# Designing a minibinder for an Actinophytocola UspA protein

The target is a nucleotide-binding universal stress UspA family protein from Actinophytocola.

Target sequence: MRDYEVGKDGLAVIVVGVDGTPRALHAAAWASGLARRERARLVFVYVEPITSPAYWSPFGMATAAEAANELVAELRRTVADYLGSMGVQWELVHHRGDPAHGLEKVAEELHADCIVVGRGGGGVAKFLINDARRPVVVVP

Starting binder: HIRIKIILLDDGKIVAIIIKKNGTIAIVLADEDEDDDEFLKEVKELTDGEVEVEVIEKDELKEYSHAIIRIAKDVEDNPIELNLN

Folding the sequences together gives this model.
Amino acid sequence: MRDYEVGKDGLAVIVVGVDGTPRALHAAAWASGLARRERARLVFVYVEPITSPAYWSPFGMATAAEAANELVAELRRTVADYLGSMGVQWELVHHRGDPAHGLEKVAEELHADCIVVGRGGGGVAKFLINDARRPVVVVP
Amino acid sequence: HIRIKIILLDDGKIVAIIIKKNGTIAIVLADEDEDDDEFLKEVKELTDGEVEVEVIEKDELKEYSHAIIRIAKDVEDNPIELNLN
């Protein structure tokens, strides 16, 4: 029963939810420090919120998808610039769906040791605190 | 019931440990300048249903997963950095 990863008792994989808001960037910054200190792999997850009203029409869908692609590109550049000198192994995953469920799904697929999110942001932290099956850290 | 345990760390820092119904743990970090009453109010708002709050000593963390123990120790030992600069 205690055979999750032989020889590993700490943090190996950290998932952090990002959406470009200041609070999500706070979480990203904190998670980056934790990953560096723990020598953990850091996975940034952006969930494009296809459940938003913008996706209710073909024009809204196209506009929202382009904005999401631009945001992901910007997040990737920001993170690469910040982490490029720190020696942290990282990647950015672009998932589409409901943000809270999508984040948990990606964390489950990656066998994340914890999920890091910022406060606020449409109930993602609340969902994870109450329903996620993995440890969750909520950053100010 | 969702149980909230408040742990006072060194230098007056606090964290909230939320024990979910499924037995897993969430940790809510407080900003350095955050009022304790406002922090607890926000933590309660993040939970569903009835909440039982208890203040505990940090040595009780030994009961939790190694991930939680390492996170709490990291918070105690390091400033909370919120900038990507």

All structures and binding effects here are computational predictions, not laboratory measurements.

## The binder's strands and an adjoining loop

What happens to binding when the binder carries glutamate in place of Asp31? Prediction: it probably deteriorates. Both side chains rest against the target's Pro140 from this loop position. Binder Glu45 loses a backbone hydrogen bond to target Lys126, but other contacts form, so the cause is unclear.

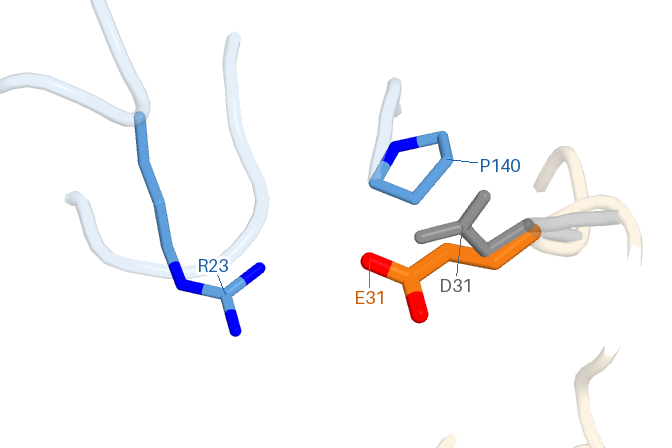
Glutamate in place of Asp31 near target Arg23 and Pro140, with the old side chain gray, the new one orange and target residues blue. Only one of the repeated predictions is pictured each time, with dashes for its possible hydrogen bonds; some don't hold up in repeat predictions, and the text doesn't count them.

Is arginine in place of Lys20 an upgrade over the current lead, still the starting binder? Prediction: no, a sideways move. From strand 2, lysine hydrogen-bonds to the target backbone at Leu128 and Ala132. Arginine adds bonds to Ile129 and Arg134 without apparent benefit, suggesting that either long, positive side chain serves.

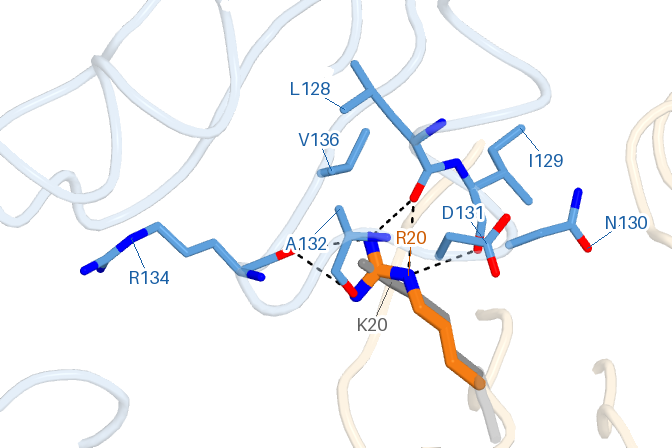
Arginine in place of Lys20, with target Leu128, Ile129, Ala132 and Arg134.

With leucine in place of Ile25 and valine in place of Ala26, is binding tightened or loosened? Prediction: greatly loosened. In strand 3, position 25 keeps its backbone pairing with target Val136, which the new valine also touches. However, binder Ile18 and Lys20 lose contact with target Ile129. Crowding is plausible, though neither substitution can be blamed alone.

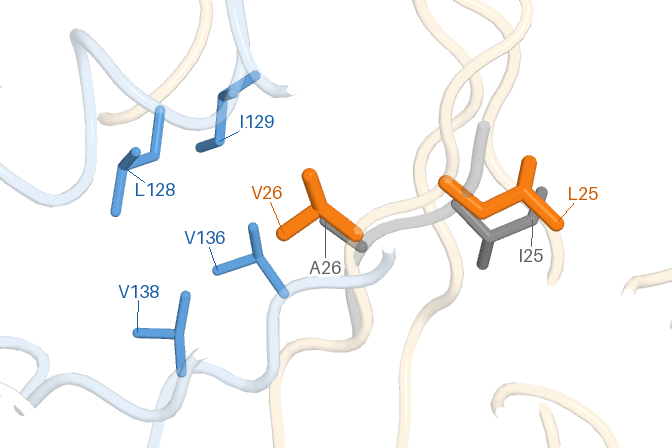
Leucine in place of Ile25 and valine in place of Ala26, near target Ile129, Val136 and Val138.

## Helix 3, the tail and strand 2

Would threonine in place of Ala67, together with histidine in place of Asn78, hurt binding? Prediction: no, it should help. In helix 3, alanine only grazes the target, whereas threonine nestles against its Leu11 and Pro135. In the binder's tail, histidine keeps asparagine's contact with target Arg37 and adds a hydrogen bond. Either could explain the gain, and both enter the current lead.

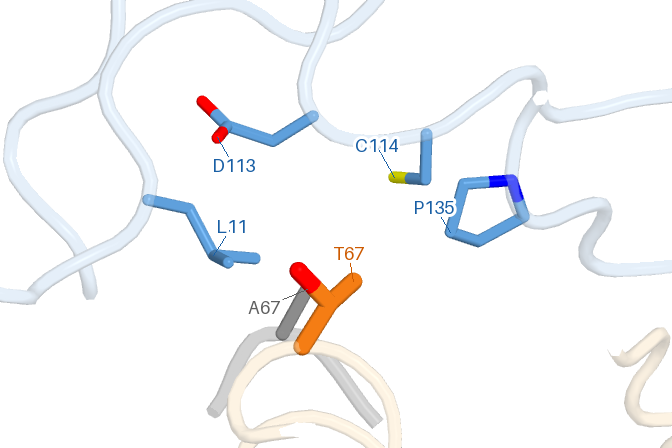
Threonine in place of Ala67, with target Leu11, Asp113, Cys114 and Pro135.

Does leucine in place of Ile80 make the binder stick better? Prediction: yes, binding improves. This tail residue still lies against target Trp30 and now reaches Pro140. Moving the branch farther from the backbone may suit these nonpolar rings. Leu80 is carried forward.

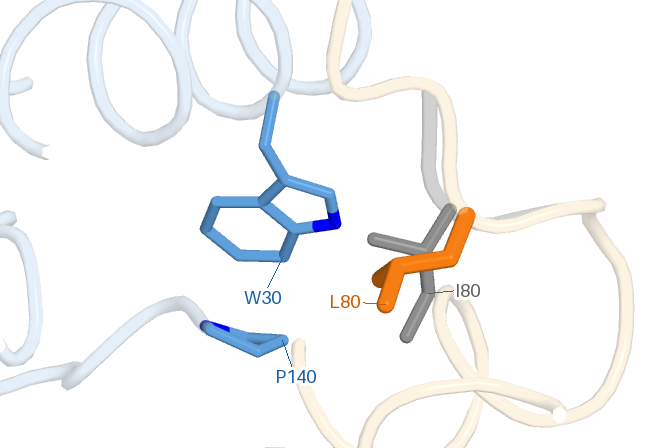
Leucine in place of Ile80, with target Trp30 and Pro140.

How does binding respond to tyrosine in place of Ile71? Prediction: it probably deteriorates. Isoleucine reaches from helix 3 into the target's hydrophobic patch of Trp30, Cys114 and Val137. Tyrosine meets target Leu34 and Arg37 instead, and the binder shifts, suggesting that the ring does not fit the patch.

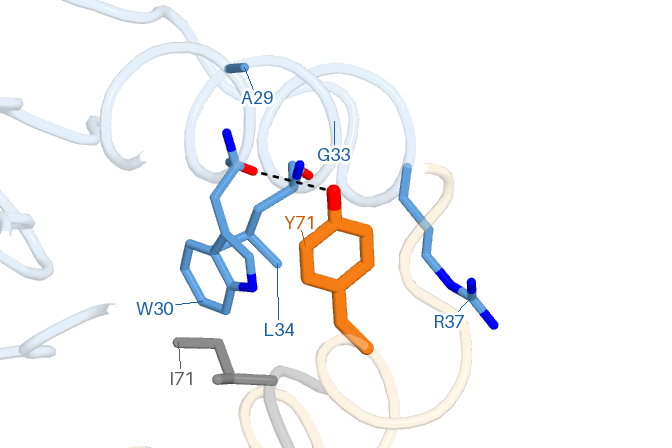
Tyrosine in place of Ile71 near target Trp30, Leu34 and Arg37, with the old binder laid onto the new pose.

Is phenylalanine in place of Lys20 an upgrade over the current lead? Prediction: no, a downgrade. The ring keeps lysine's contacts with target Ile129 and Asn130 and adds Ala132, but binder Ile71 leaves target Cys114 and Val137. Since arginine is tolerated, this site may prefer flexibility and positive charge.

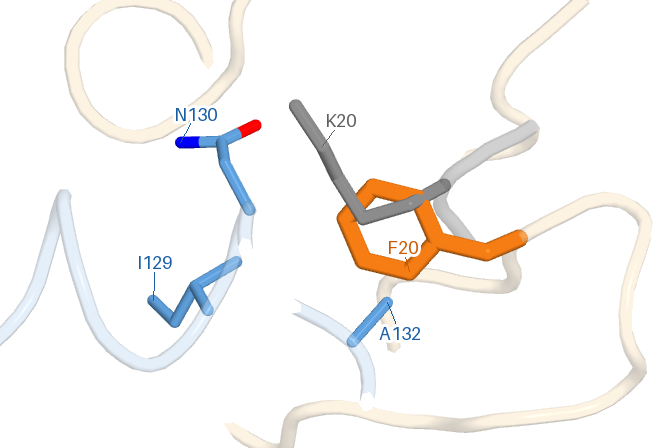
Phenylalanine in place of Lys20, with target Ile129, Asn130 and Ala132.

Does tryptophan in place of His78 tighten or loosen binding? Prediction: it loosens it greatly. Histidine sits against target Arg37, while tryptophan moves to Trp30 and Pro140, and binder Thr67 loses target Pro135. The larger ring may rearrange the tail at the expense of helix 3.

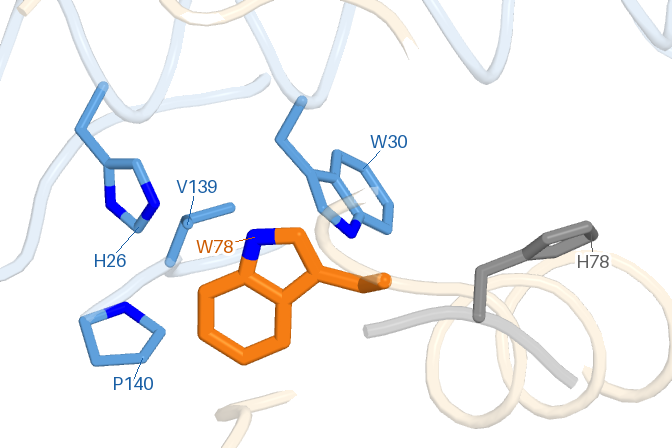
Tryptophan in place of His78 near target Trp30 and Pro140, with the old binder laid onto the new pose.

## Strand 3 and the chain's end

Would isoleucine in place of Leu29 hurt binding? Prediction: no, it should help. This strand 3 residue retains its backbone bonds to target Arg119 and Val138 and its contacts with Trp30 and Val137, while gaining Pro140. Isoleucine's preference for strands may also contribute. Ile29 joins the current lead.

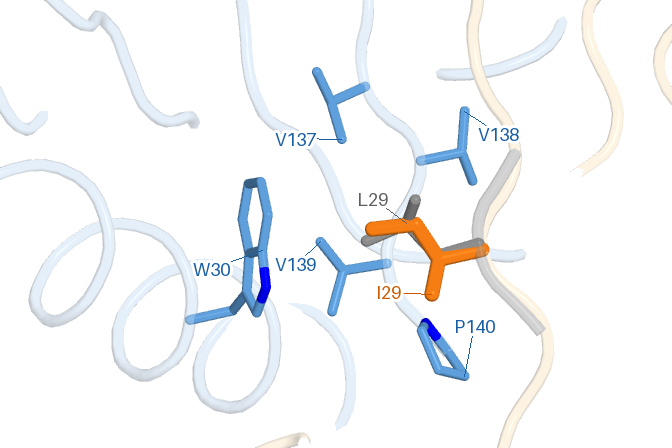
Isoleucine in place of Leu29, with target Trp30, Val137, Val138 and Pro140.

Does valine in place of Ile25 make the binder stick better? Prediction: no, binding stays roughly level. This position engages target Val136 through its backbone, which another strand-favoring residue can presumably do equally well.

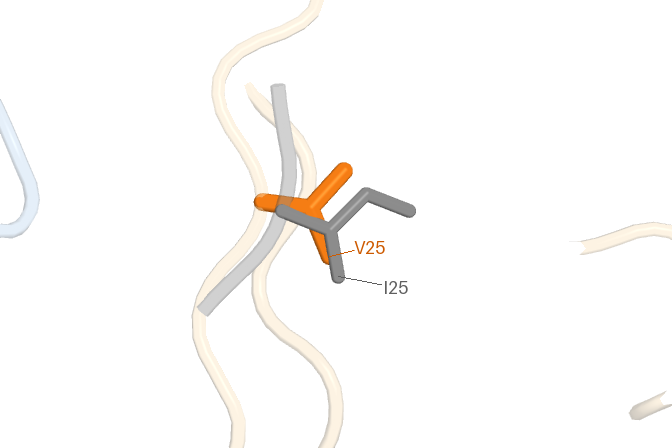
Valine in place of Ile25, with no target residue close enough to draw.

What happens with aspartate in place of Leu84? Prediction: binding probably deteriorates. Near the binder's end, leucine sits among target Leu25, Ala28, Ala29, Thr78 and Tyr82. Aspartate finds no lasting contact, and binder Glu81 loses its backbone bond to target Trp30. Burying a charge is costly, so the tail likely loses its anchor.

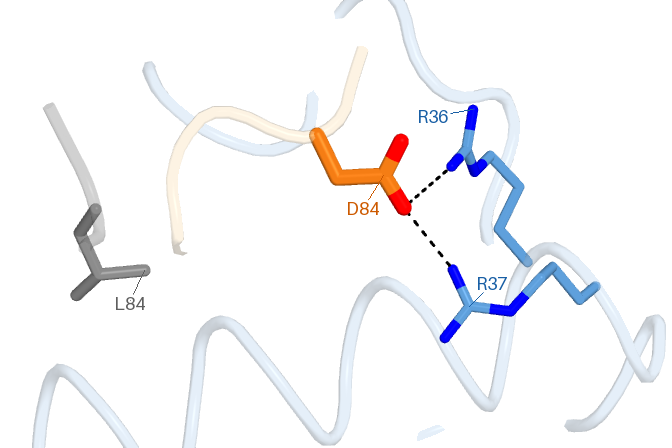
Aspartate in place of Leu84 near target Arg36 and Arg37, with the old binder laid onto the new pose.

Is glycine in place of Asn85 an upgrade? Prediction: no, a sideways move. The binder's last residue only brushes target Tyr82, and glycine makes no lasting contact, so there seems little to lose.

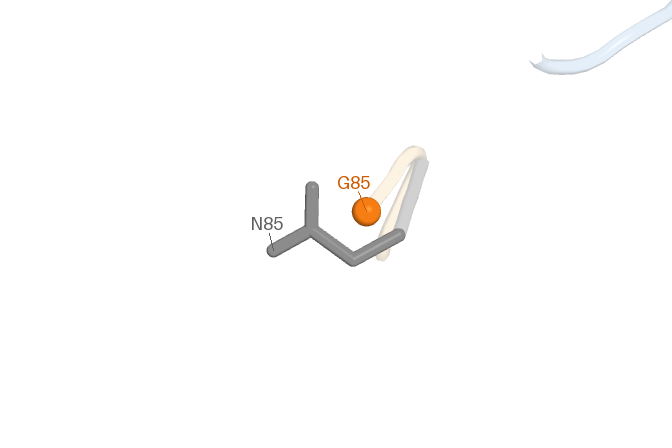
Glycine in place of Asn85, with no target residue close enough to draw.

With leucine in place of Ala26 and methionine in place of Val75, is binding tightened or loosened? Prediction: greatly loosened. Leucine adds target Val138 to alanine's contacts, and methionine, in helix 3, presses on target Trp30, which valine only skims. Yet binder Ile18 loses target Ile129, and binder Glu81 loses its bond to Trp30. Either larger side chain might displace its neighbors.

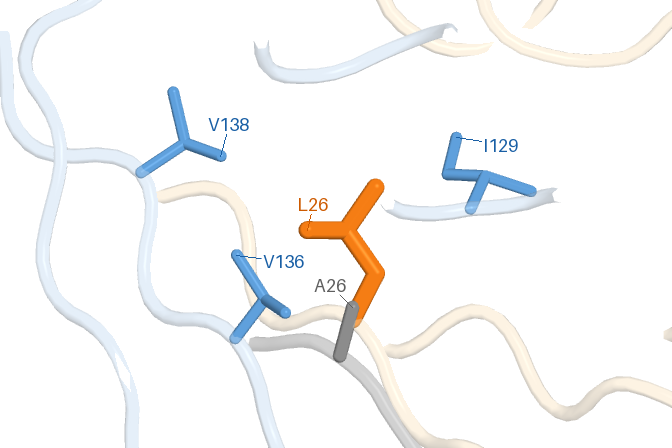
Leucine in place of Ala26, with target Ile129, Val136 and Val138.

## Helix 1, strand 3 and the loops

Would alanine in place of Glu42 hurt binding? Prediction: no, likely no real effect. Helix 1 gives up a salt bridge to target Arg119. Binder Glu34 also pairs with that arginine, which may make this bridge dispensable.

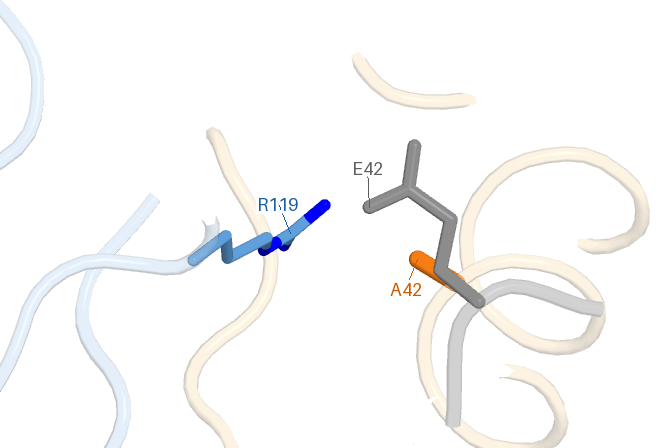
Alanine in place of Glu42, with target Arg119.

Does aspartate in place of Glu45 make the binder stick better? Prediction: no, binding stays about where it is. Both acids in this helix 1 position make only glancing contact with target Lys126, so length probably matters little.

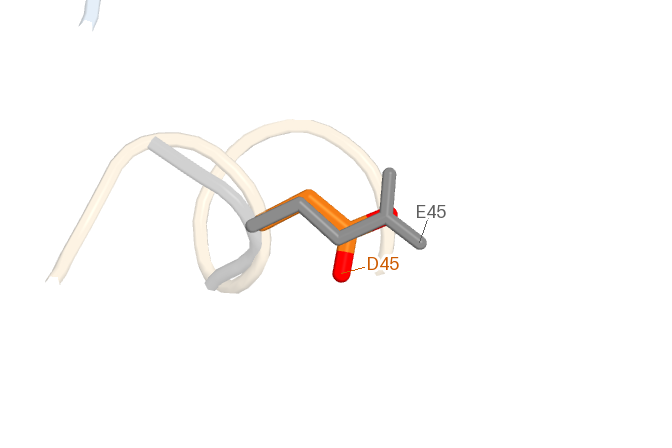
Aspartate in place of Glu45, with no target residue close enough to draw.

What happens with glycine in place of Ala26 and proline in place of Glu34? Prediction: binding probably deteriorates sharply. Glycine largely gives up alanine's contacts with target Ile129 and Val136, while proline removes the loop's salt bridge to target Arg119. Both also alter backbone flexibility, and their effects cannot be separated.

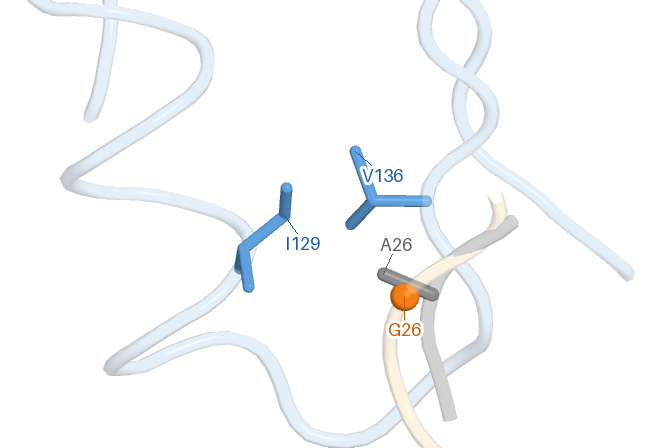
Glycine in place of Ala26, with target Ile129 and Val136.

Is asparagine in place of Ala26 an upgrade over the current lead? Prediction: no, a sideways move. It keeps alanine's contacts and hydrogen-bonds to the backbone of target Ile129 and Val136, while binder Thr24 and Ile25 lose hydrogen bonds to the target. These changes may cancel. Evidently this position can accommodate something larger than alanine.

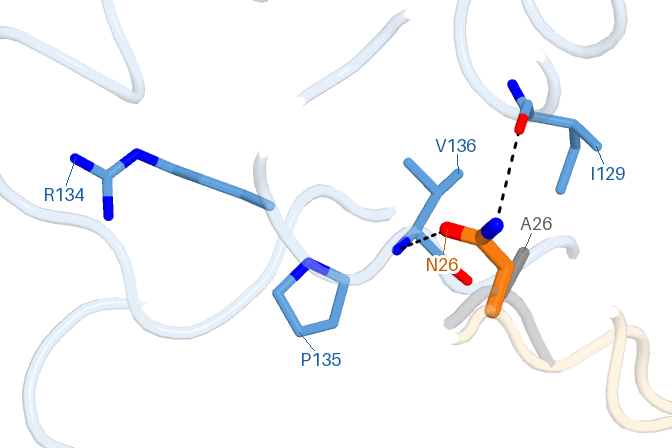
Asparagine in place of Ala26, with target Ile129, Arg134, Pro135 and Val136.

With glutamine in place of Asp48, is binding tightened or loosened? Prediction: seemingly neither. This loop residue trades a salt bridge with target Lys126 for plain contact with Lys126 and Asn130, suggesting that its charge is optional.

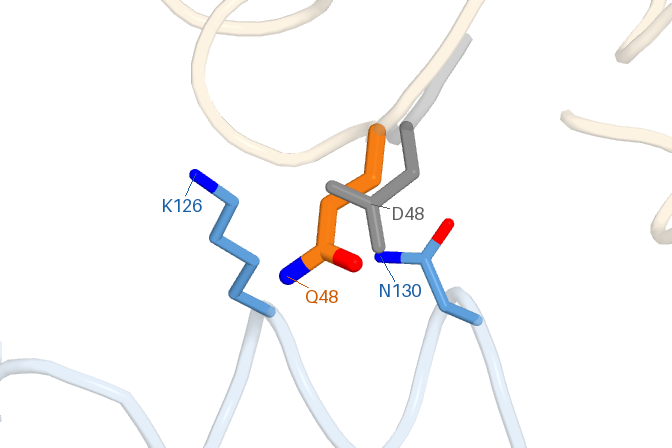
Glutamine in place of Asp48, with target Lys126 and Asn130.

Would threonine in place of Asp48, together with glutamine in place of Glu81, hurt binding? Prediction: no, likely no real effect. Threonine also drops the bridge to target Lys126. In the tail, glutamine keeps the bond to target Trp30, which runs between backbones and needs no side-chain charge.

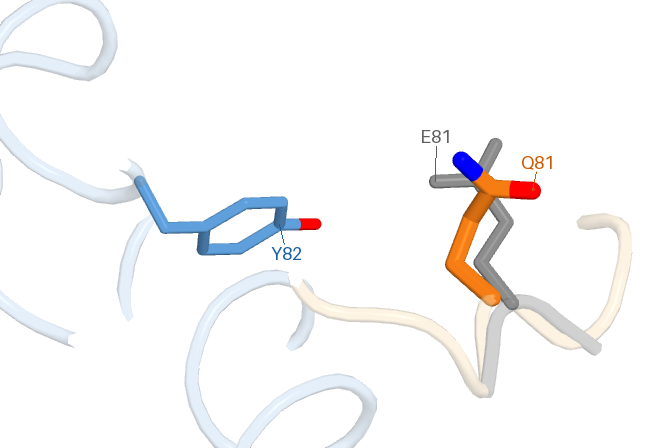
Glutamine in place of Glu81, with target Tyr82.

## The whole interface

The best design carries Ile29, Thr67, His78 and Leu80, and is predicted to bind far better than the starting binder, with a confidently modelled interface.

Final binder: HIRIKIILLDDGKIVAIIIKKNGTIAIVIADEDEDDDEFLKEVKELTDGEVEVEVIEKDELKEYSHTIIRIAKDVEDHPLELNLN

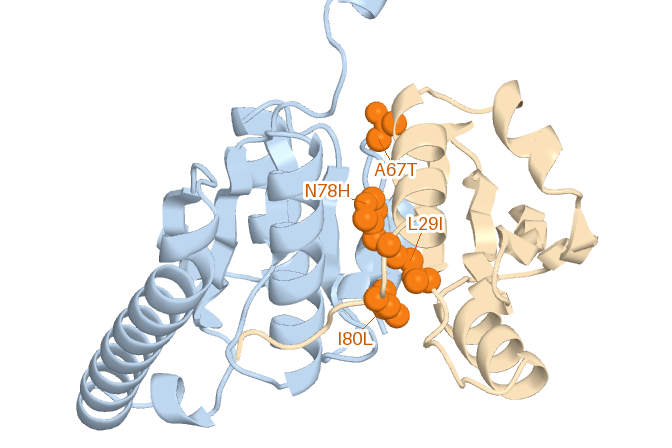
The final complex, with the target pale blue, the binder pale orange and side chains that differ from the start as orange spheres.

The predictions favor a binder whose strand 3 pairs with the target's backbone at Val136 and Val138, supported by branched hydrophobic side chains. Binder Ile29 and Ile71 meet target Trp30 and Val137, and binder Leu84 anchors the tail beside target Ala28 and Tyr82. Leucine is preferred at binder position 80, although its contacts do not persist in the final model. Binder Thr67 and His78 are favored as a pair, facing target Pro135 and Arg37 respectively.

Binder position 20 accepts lysine or arginine, and position 26 alanine or asparagine. The binder's acids at 42 and 48 appear individually dispensable. The predictions argue against phenylalanine at binder position 20, glutamate at 31, tyrosine at 71, tryptophan at 78 and aspartate at 84. Valine, leucine and glycine at 26 also warrant caution, though each appears only alongside another substitution.